# Side-chain swaps in a minibinder against a DUF1492 domain-containing protein

The target is a DUF1492 domain-containing protein.

Target sequence: MTLTEISRYFHLNETIQKNREALKFLRERAEPAAPSLNGMPHASGVKDSTGRLAVEIADMDARITYLEEQAEQERDKAVAFCATIQDARLYLIFRLRFVRCLTWAEVADLLGDYYTEEGVCRMAYNYLAKTEKEKPTAQSA

Starting binder sequence: SPLLAELVESLNHQFSVFLAERRAGRAEPGLAYFQTYLSTFNRIIARAARHVPPEDLPAYRREARELRALMERNLREAERAARES

The two are predicted to dock like this:
Amino acid sequence: MTLTEISRYFHLNETIQKNREALKFLRERAEPAAPSLNGMPHASGVKDSTGRLAVEIADMDARITYLEEQAEQERDKAVAFCATIQDARLYLIFRLRFVRCLTWAEVADLLGDYYTEEGVCRMAYNYLAKTEKEKPTAQSA
Amino acid sequence: SPLLAELVESLNHQFSVFLAERRAGRAEPGLAYFQTYLSTFNRIIARAARHVPPEDLPAYRREARELRALMERNLREAERAARES
Repeated sequence: MTLTEISRYFHLNETIQKNREALKFLRERAEPAAPSLNGMPHASGVKDSTGRLAVEIADMDARITYLEEQAEQERDKAVAFCATIQDARLYLIFRLRFVRCLTWAEVADLLGDYYTEEGVCRMAYNYLAKTEKEKPTAQSA
Repeated sequence: SPLLAELVESLNHQFSVFLAERRAGRAEPGLAYFQTYLSTFNRIIARAARHVPPEDLPAYRREARELRALMERNLREAERAARES
């Protein structure tokens, strides 16, 4: 398991959040002109926005659904790798970072005394590098 | 609390790791790792209270007491299992 591989769930979640924000913006543009309760102008050209924005919204919904399906698969891979970690502190660091998707700063803060953001990040990196070097060449044979 | 729920999940995992170490003939080193794990959890539970809003602290402390009780039960089970090995 490489750092890139185990980080995929974390980064997919970030991408999903960005797409959800973009979808929220598209849905706000697609709303019919409300009665003048807030006085805010909506996008003009209601007919054009209905057809074109509806396609954009559907495309974004489909992309988010695809990303969520990929995220679930990547979460399962991260969980399975974490289950192989015997050292208790490393297990918790990996779960908090790569399954609960906390920042390195948040992980360090929760662990408390003698843990720094750089330190917990380095512990995770060193473990991944060690397990890659110790990986059997006759995998699963 | 999401953190305390994660610690419950992690406790269950580490107890399974201990049982696997015991089956492999390493019950005493397995118990030592499990004890270190629980010590780490106690520190995390105490430190995380610093991030709990004051109005939520009574509920957090109640949940933390329940988790510590579960940790003690699992420790006693691990100690018994190590003696039988």

Every structure and every effect on binding described here comes from a computer model's assessment of the interface, and none has been measured.

## Step 1: H13D/Q14Y

On the binder's first helix, H13 rests against target A83 and Y91 and hydrogen-bonds to the I85 backbone, while Q14 touches target A88. What does H13D/Q14Y do?

The predicted effect is strongly negative, and the starting design remains the parent sequence. The variant cannot be placed reliably on the target. Aspartate may be a poor substitute for the ring, or tyrosine too bulky.

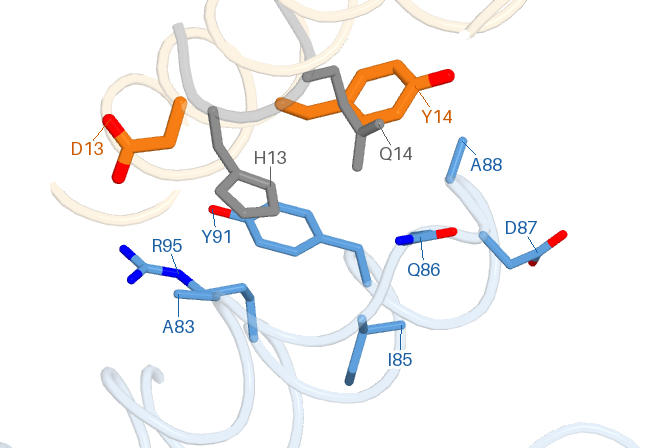
H13D/Q14Y near target A83, I85, A88 and Y91, with old side chains gray, new ones orange and target residues blue. These views use one predicted model apiece and draw its polar contacts as dashes; only those that persist from model to model count as bonds in the text.

## Step 2: Y37F

Binder Y37, on the second helix, lies against target A88. What happens when Y37F removes its hydroxyl?

The swap has a large positive predicted effect and enters the parent sequence. F37 touches both A88 and L92 of the target, and the binder shifts, bringing its I44 against target L110 while its L7 leaves L92. These nonpolar target residues probably suit a ring without a polar tip.

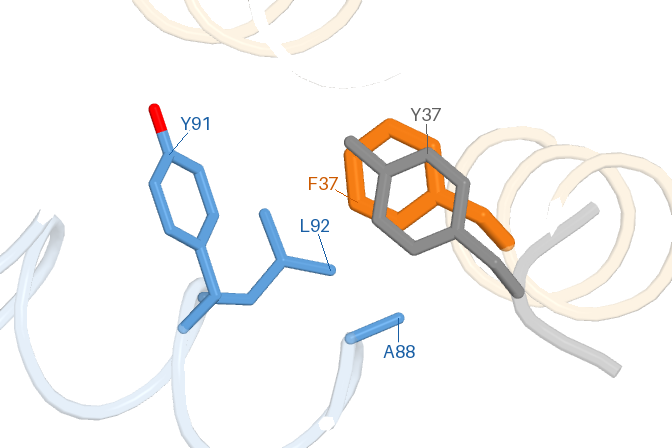
Y37F beside target A88, Y91 and L92.

## Step 3: P2Q/F37V

Binder P2 only grazes target R100, while F37 covers target A88 and L92. How does P2Q/F37V fare?

Its predicted effect is strongly negative, so it is dropped. Q2 gains a hydrogen bond to target R100, but V37 keeps only the A88 contact. Valine's shorter reach is a plausible cause, although neither swap is tested alone.

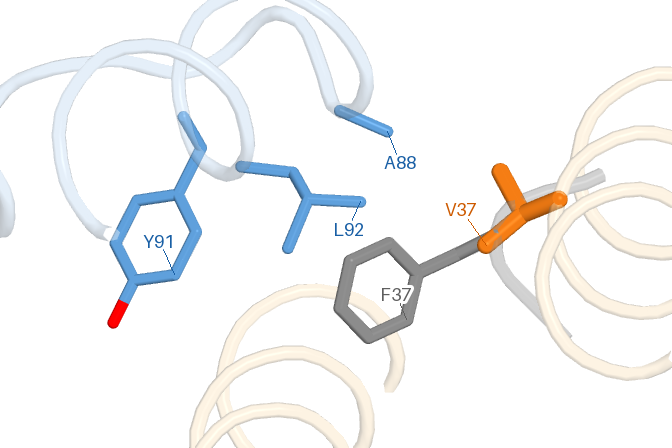
F37V with target A88, Y91 and L92.

## Step 4: E6L/R47L

Binder E6 lies against target R95 and R100, forming a salt bridge with R95. Binder R47 pairs with target D109 and D113, hydrogen-bonds to the D109 backbone and touches G112. What follows from E6L/R47L?

The prediction is sharply negative, and the parent sequence stands. No dependable binding arrangement emerges. Leucine cannot pair with charges, so either swap could leave a charged patch of the target without a partner.

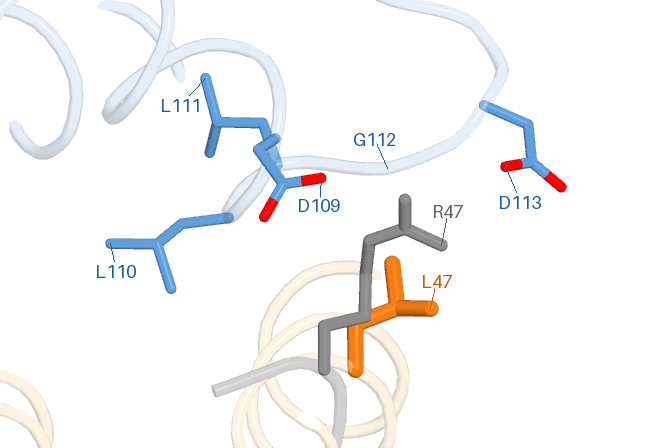
R47L near target D109, G112 and D113.

## Step 5: E6M/E9K

Binder E6 and E9 both form salt bridges with target R95. What comes of E6M/E9K?

The predicted effect is large and negative, and neither swap is kept. M6 still lies against target R95 and R100 and adds L96, but both salt bridges vanish and K9 sits near target R75. The added nonpolar contact apparently cannot offset lost attraction and new repulsion.

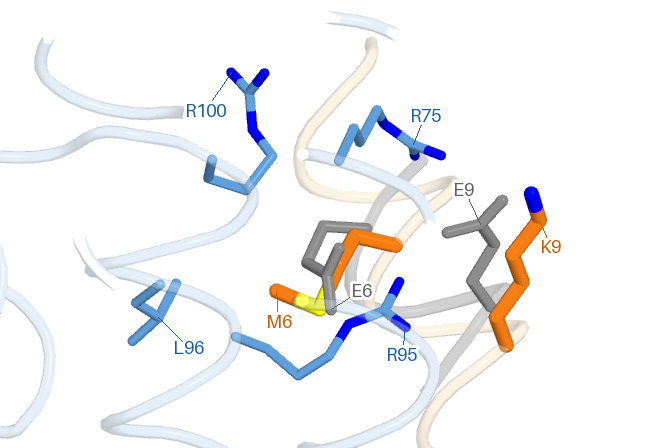
E6M/E9K among target R75, R95, L96 and R100.

## Step 6: E9R/H13F

With binder E9 paired to target R95, and H13 against target A83 and Y91, what does E9R/H13F bring?

It brings a strongly negative predicted effect and is discarded. The binder's placement becomes uncertain. Arginine at position 9 would probably repel the target's arginines, though F13 may contribute too.

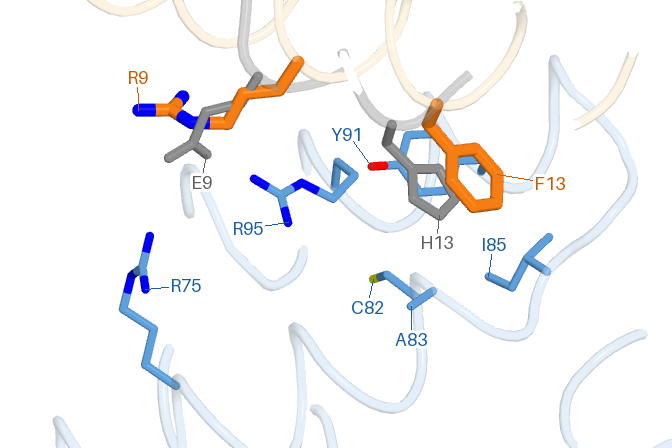
E9R/H13F near target R75, A83, Y91 and R95.

## Step 7: E6M/F37E

Binder E6 meets target R95 and R100, and F37 meets target A88 and L92. How does E6M/F37E compare with the parent sequence?

The predicted effect is heavily negative, leaving the parent sequence in place. There is no trustworthy pose to inspect. Losing a salt bridge and pushing a charge toward a nonpolar patch are both plausible costs.

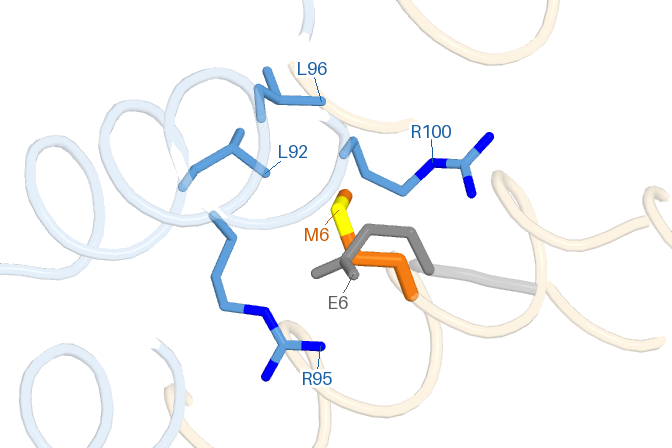
E6M beside target L92, R95, L96 and R100.

## Step 8: L3D

Near the start of the first helix, binder L3 touches target L110. What is the effect of L3D?

It is predicted to be strongly negative, so leucine stays. The model cannot settle on a bound position. A carboxylate next to the target's leucine would probably give up water without finding a polar partner.

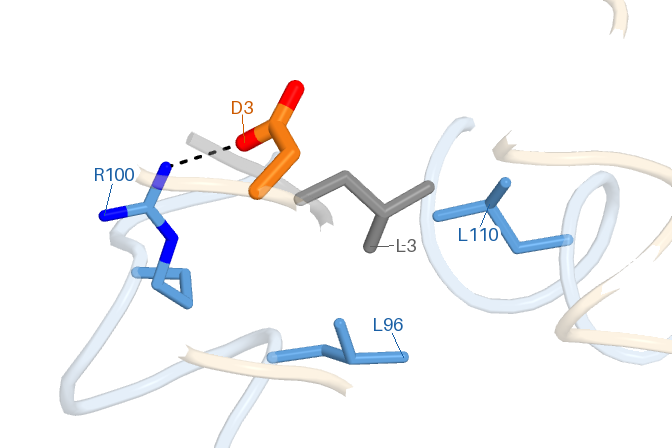
L3D with target L96, R100 and L110.

## Step 9: F37M

The ring of binder F37 spans target A88 and L92. What if F37M puts a flexible nonpolar chain there?

A large negative predicted effect rules the swap out. M37 touches only A88, and the binder shifts, parting its F41 from target L92 and its E9 from target R95. Nonpolar character alone seems insufficient here, suggesting that the ring's shape matters.

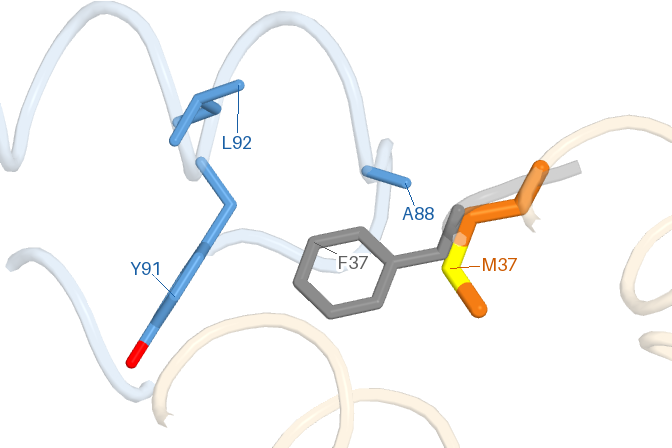
F37M next to target A88, Y91 and L92.

## Step 10: R43W

On the second helix, binder R43 hydrogen-bonds to the backbone of target L111. How does R43W turn out?

The predicted effect is negative, though not drastic, and arginine is retained. W43 finds target Y114, but binder R47 loses contact with target G112 and binder H51 loses its hydrogen bond to target D109. The bulky ring may unsettle its neighbors.

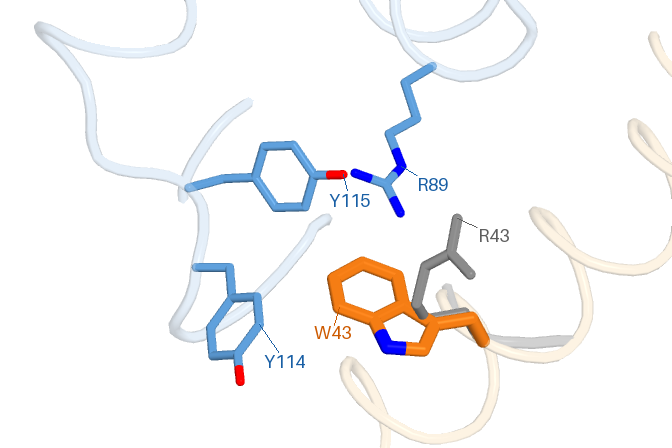
R43W near target R89, Y114 and Y115, with the old binder laid onto the new pose.

## Step 11: L7M/A48Y

Binder L7 just brushes target L92, and binder A48 scarcely reaches target L110. What does L7M/A48Y change?

The predicted effect is strongly positive, and both swaps join the parent sequence. Y48 settles against target L110, while M7 only skims target L92 and L96. Binder E9 gains a salt bridge with target R75, though other contacts go, including that of binder L3 with target L110. Tyrosine may fill space that alanine left empty, but the credit cannot be divided between the swaps.

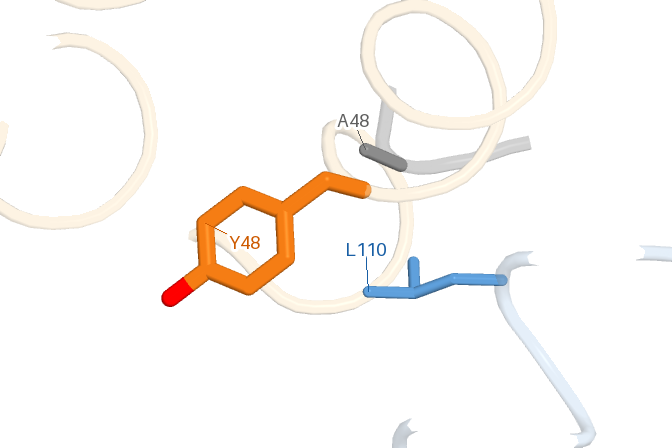
A48Y beside target L110.

## Step 12: R47G

Binder R47 now touches target L110 and G112, along with its salt bridges to D109 and D113 and its hydrogen bond to the D109 backbone. What results from R47G?

The result is a strongly negative predicted effect, and R47 stays. G47 makes no lasting target contact, and the binder shifts, separating its E9 from target R75. Glycine offers nothing to reach across with and may also loosen the helix.

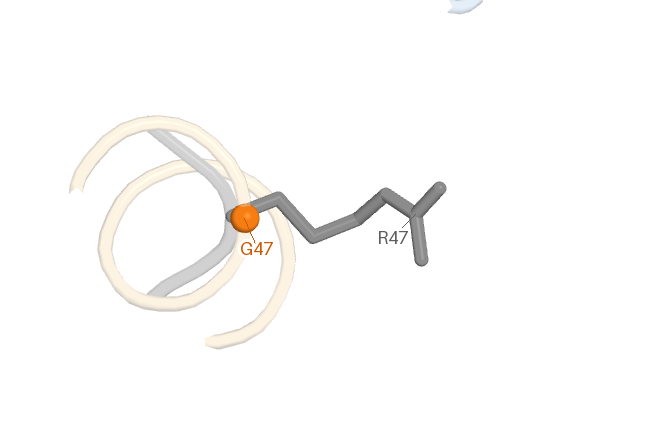
R47G with the old binder laid onto the new pose and no target residue close enough to be drawn.

## Step 13: R47Y

What happens when R47Y puts an aromatic ring where binder R47 meets target D109, L110, G112 and D113?

This swap is set aside, its predicted effect markedly negative. No reliable complex is modelled. Size alone apparently cannot replace arginine's combination of reach, flexibility and charge.

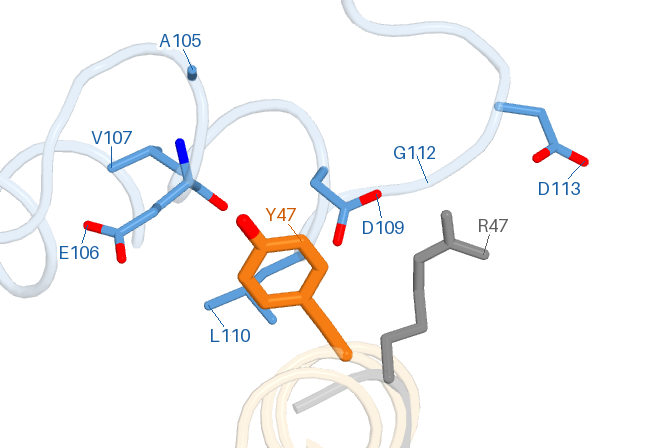
R47Y near target D109, L110, G112 and D113, with the variant laid onto the earlier design's pose.

## Step 14: E6K/Y48F

Binder E6 pairs with target R95 and touches R100, while Y48 rests on target L110. Where does E6K/Y48F lead?

It leads to a large negative predicted effect and is not carried forward. The binding geometry is left unresolved. Lysine facing the target's arginines is a likely problem, but a cost from losing the Y48 hydroxyl cannot be excluded.

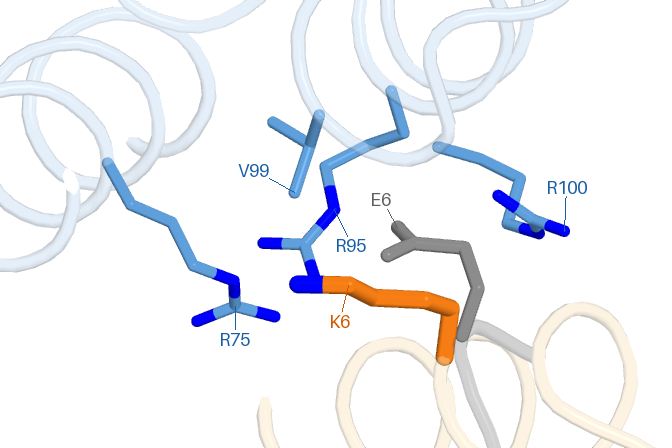
E6K near target R75, R95, V99 and R100, with the variant laid onto the earlier design's pose.

## Step 15: E9K

Binder E9 forms salt bridges with target R75 and R95. What does E9K do by itself?

Its predicted effect is strongly negative, so glutamate remains. The model finds no convincing placement. Charge repulsion is the likely reason, consistent with the paired swaps in steps 5 and 6 that also put a basic residue here.

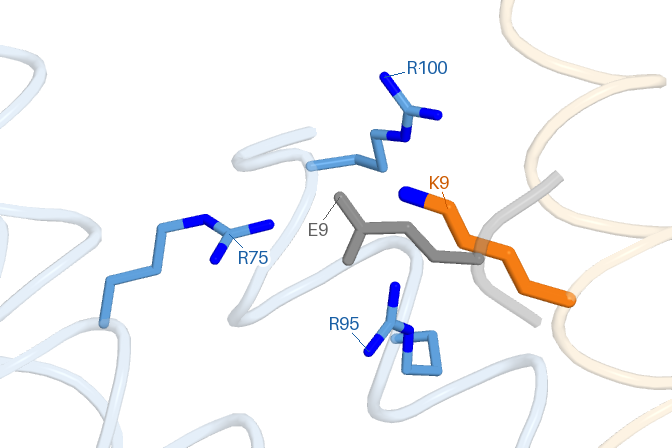
E9K with target R75, R95 and R100.

## Step 16: F37N

In the current parent sequence, binder F37 lies against target Y91 and L92. How does F37N perform?

The predicted effect is steeply negative, and phenylalanine is kept. N37 touches target A88 instead, and as the binder shifts, its E9 leaves target R75 and its Y33 leaves target Q86. A small polar amide probably cannot cover the surface that the ring does.

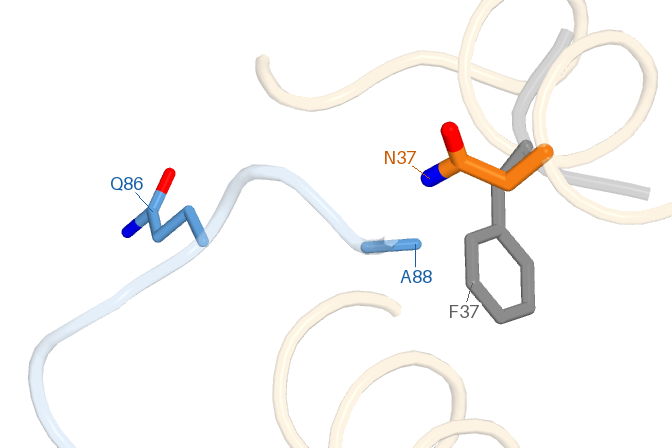
F37N near target Q86 and A88, with the old binder laid onto the new pose.

## Step 17: R43A

Binder R43 now makes only glancing contact with target L110, L111 and G112. What does trimming it with R43A do?

The predicted effect is roughly neutral, and the parent sequence is unchanged. A43 brushes target L110, and the long side chain seems dispensable. Binder R47 also loses its salt bridges and backbone hydrogen bond, and the contacts do not explain why this costs so little.

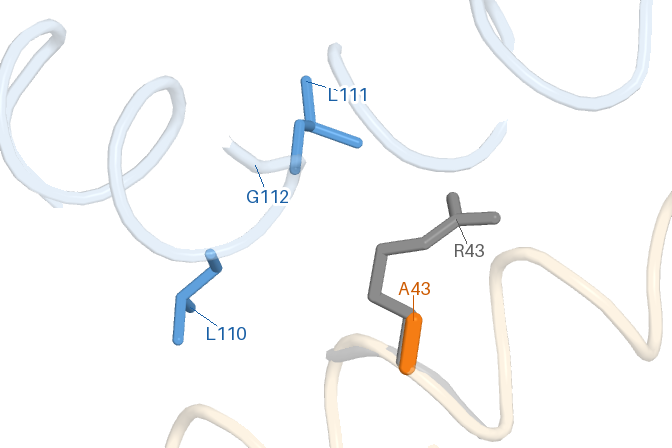
R43A beside target L110, L111 and G112.

## The best design and what the target wants

The best design carries L7M/Y37F/A48Y. Its interface is modelled with confidence, and the predicted effect relative to the start is strongly positive.

Final binder sequence: SPLLAEMVESLNHQFSVFLAERRAGRAEPGLAYFQTFLSTFNRIIARYARHVPPEDLPAYRREARELRALMERNLREAERAARES

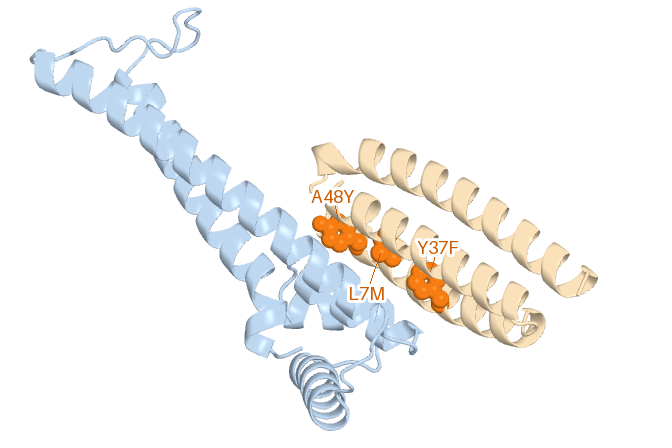
The whole final complex, with the target pale blue, the binder pale orange and the side chains changed by L7M/Y37F/A48Y as orange spheres.

On the binder's first helix, the predictions favor glutamates at positions 6 and 9, facing the target patch formed by R75, R95 and R100. The evidence is firmer for E9, because E6 is only changed alongside other residues. Binder S10, H13 and Q14 gather around target Y91.

On the second helix, they favor phenylalanine at 37 against target Y91 and L92, ahead of tyrosine, methionine or asparagine. Binder Y33, T40 and I44 add modelled contacts but are untested. Y48, against target L110, is favored together with M7. Position 47 prefers arginine to glycine or tyrosine near target D109 and D113, although step 17 suggests that salt bridges are not the whole reason.

The predictions argue against positive charge facing the target's arginine patch, aspartate at binder position 3, and small or polar residues at 37. Position 43 tolerates alanine, but tryptophan there is disfavored.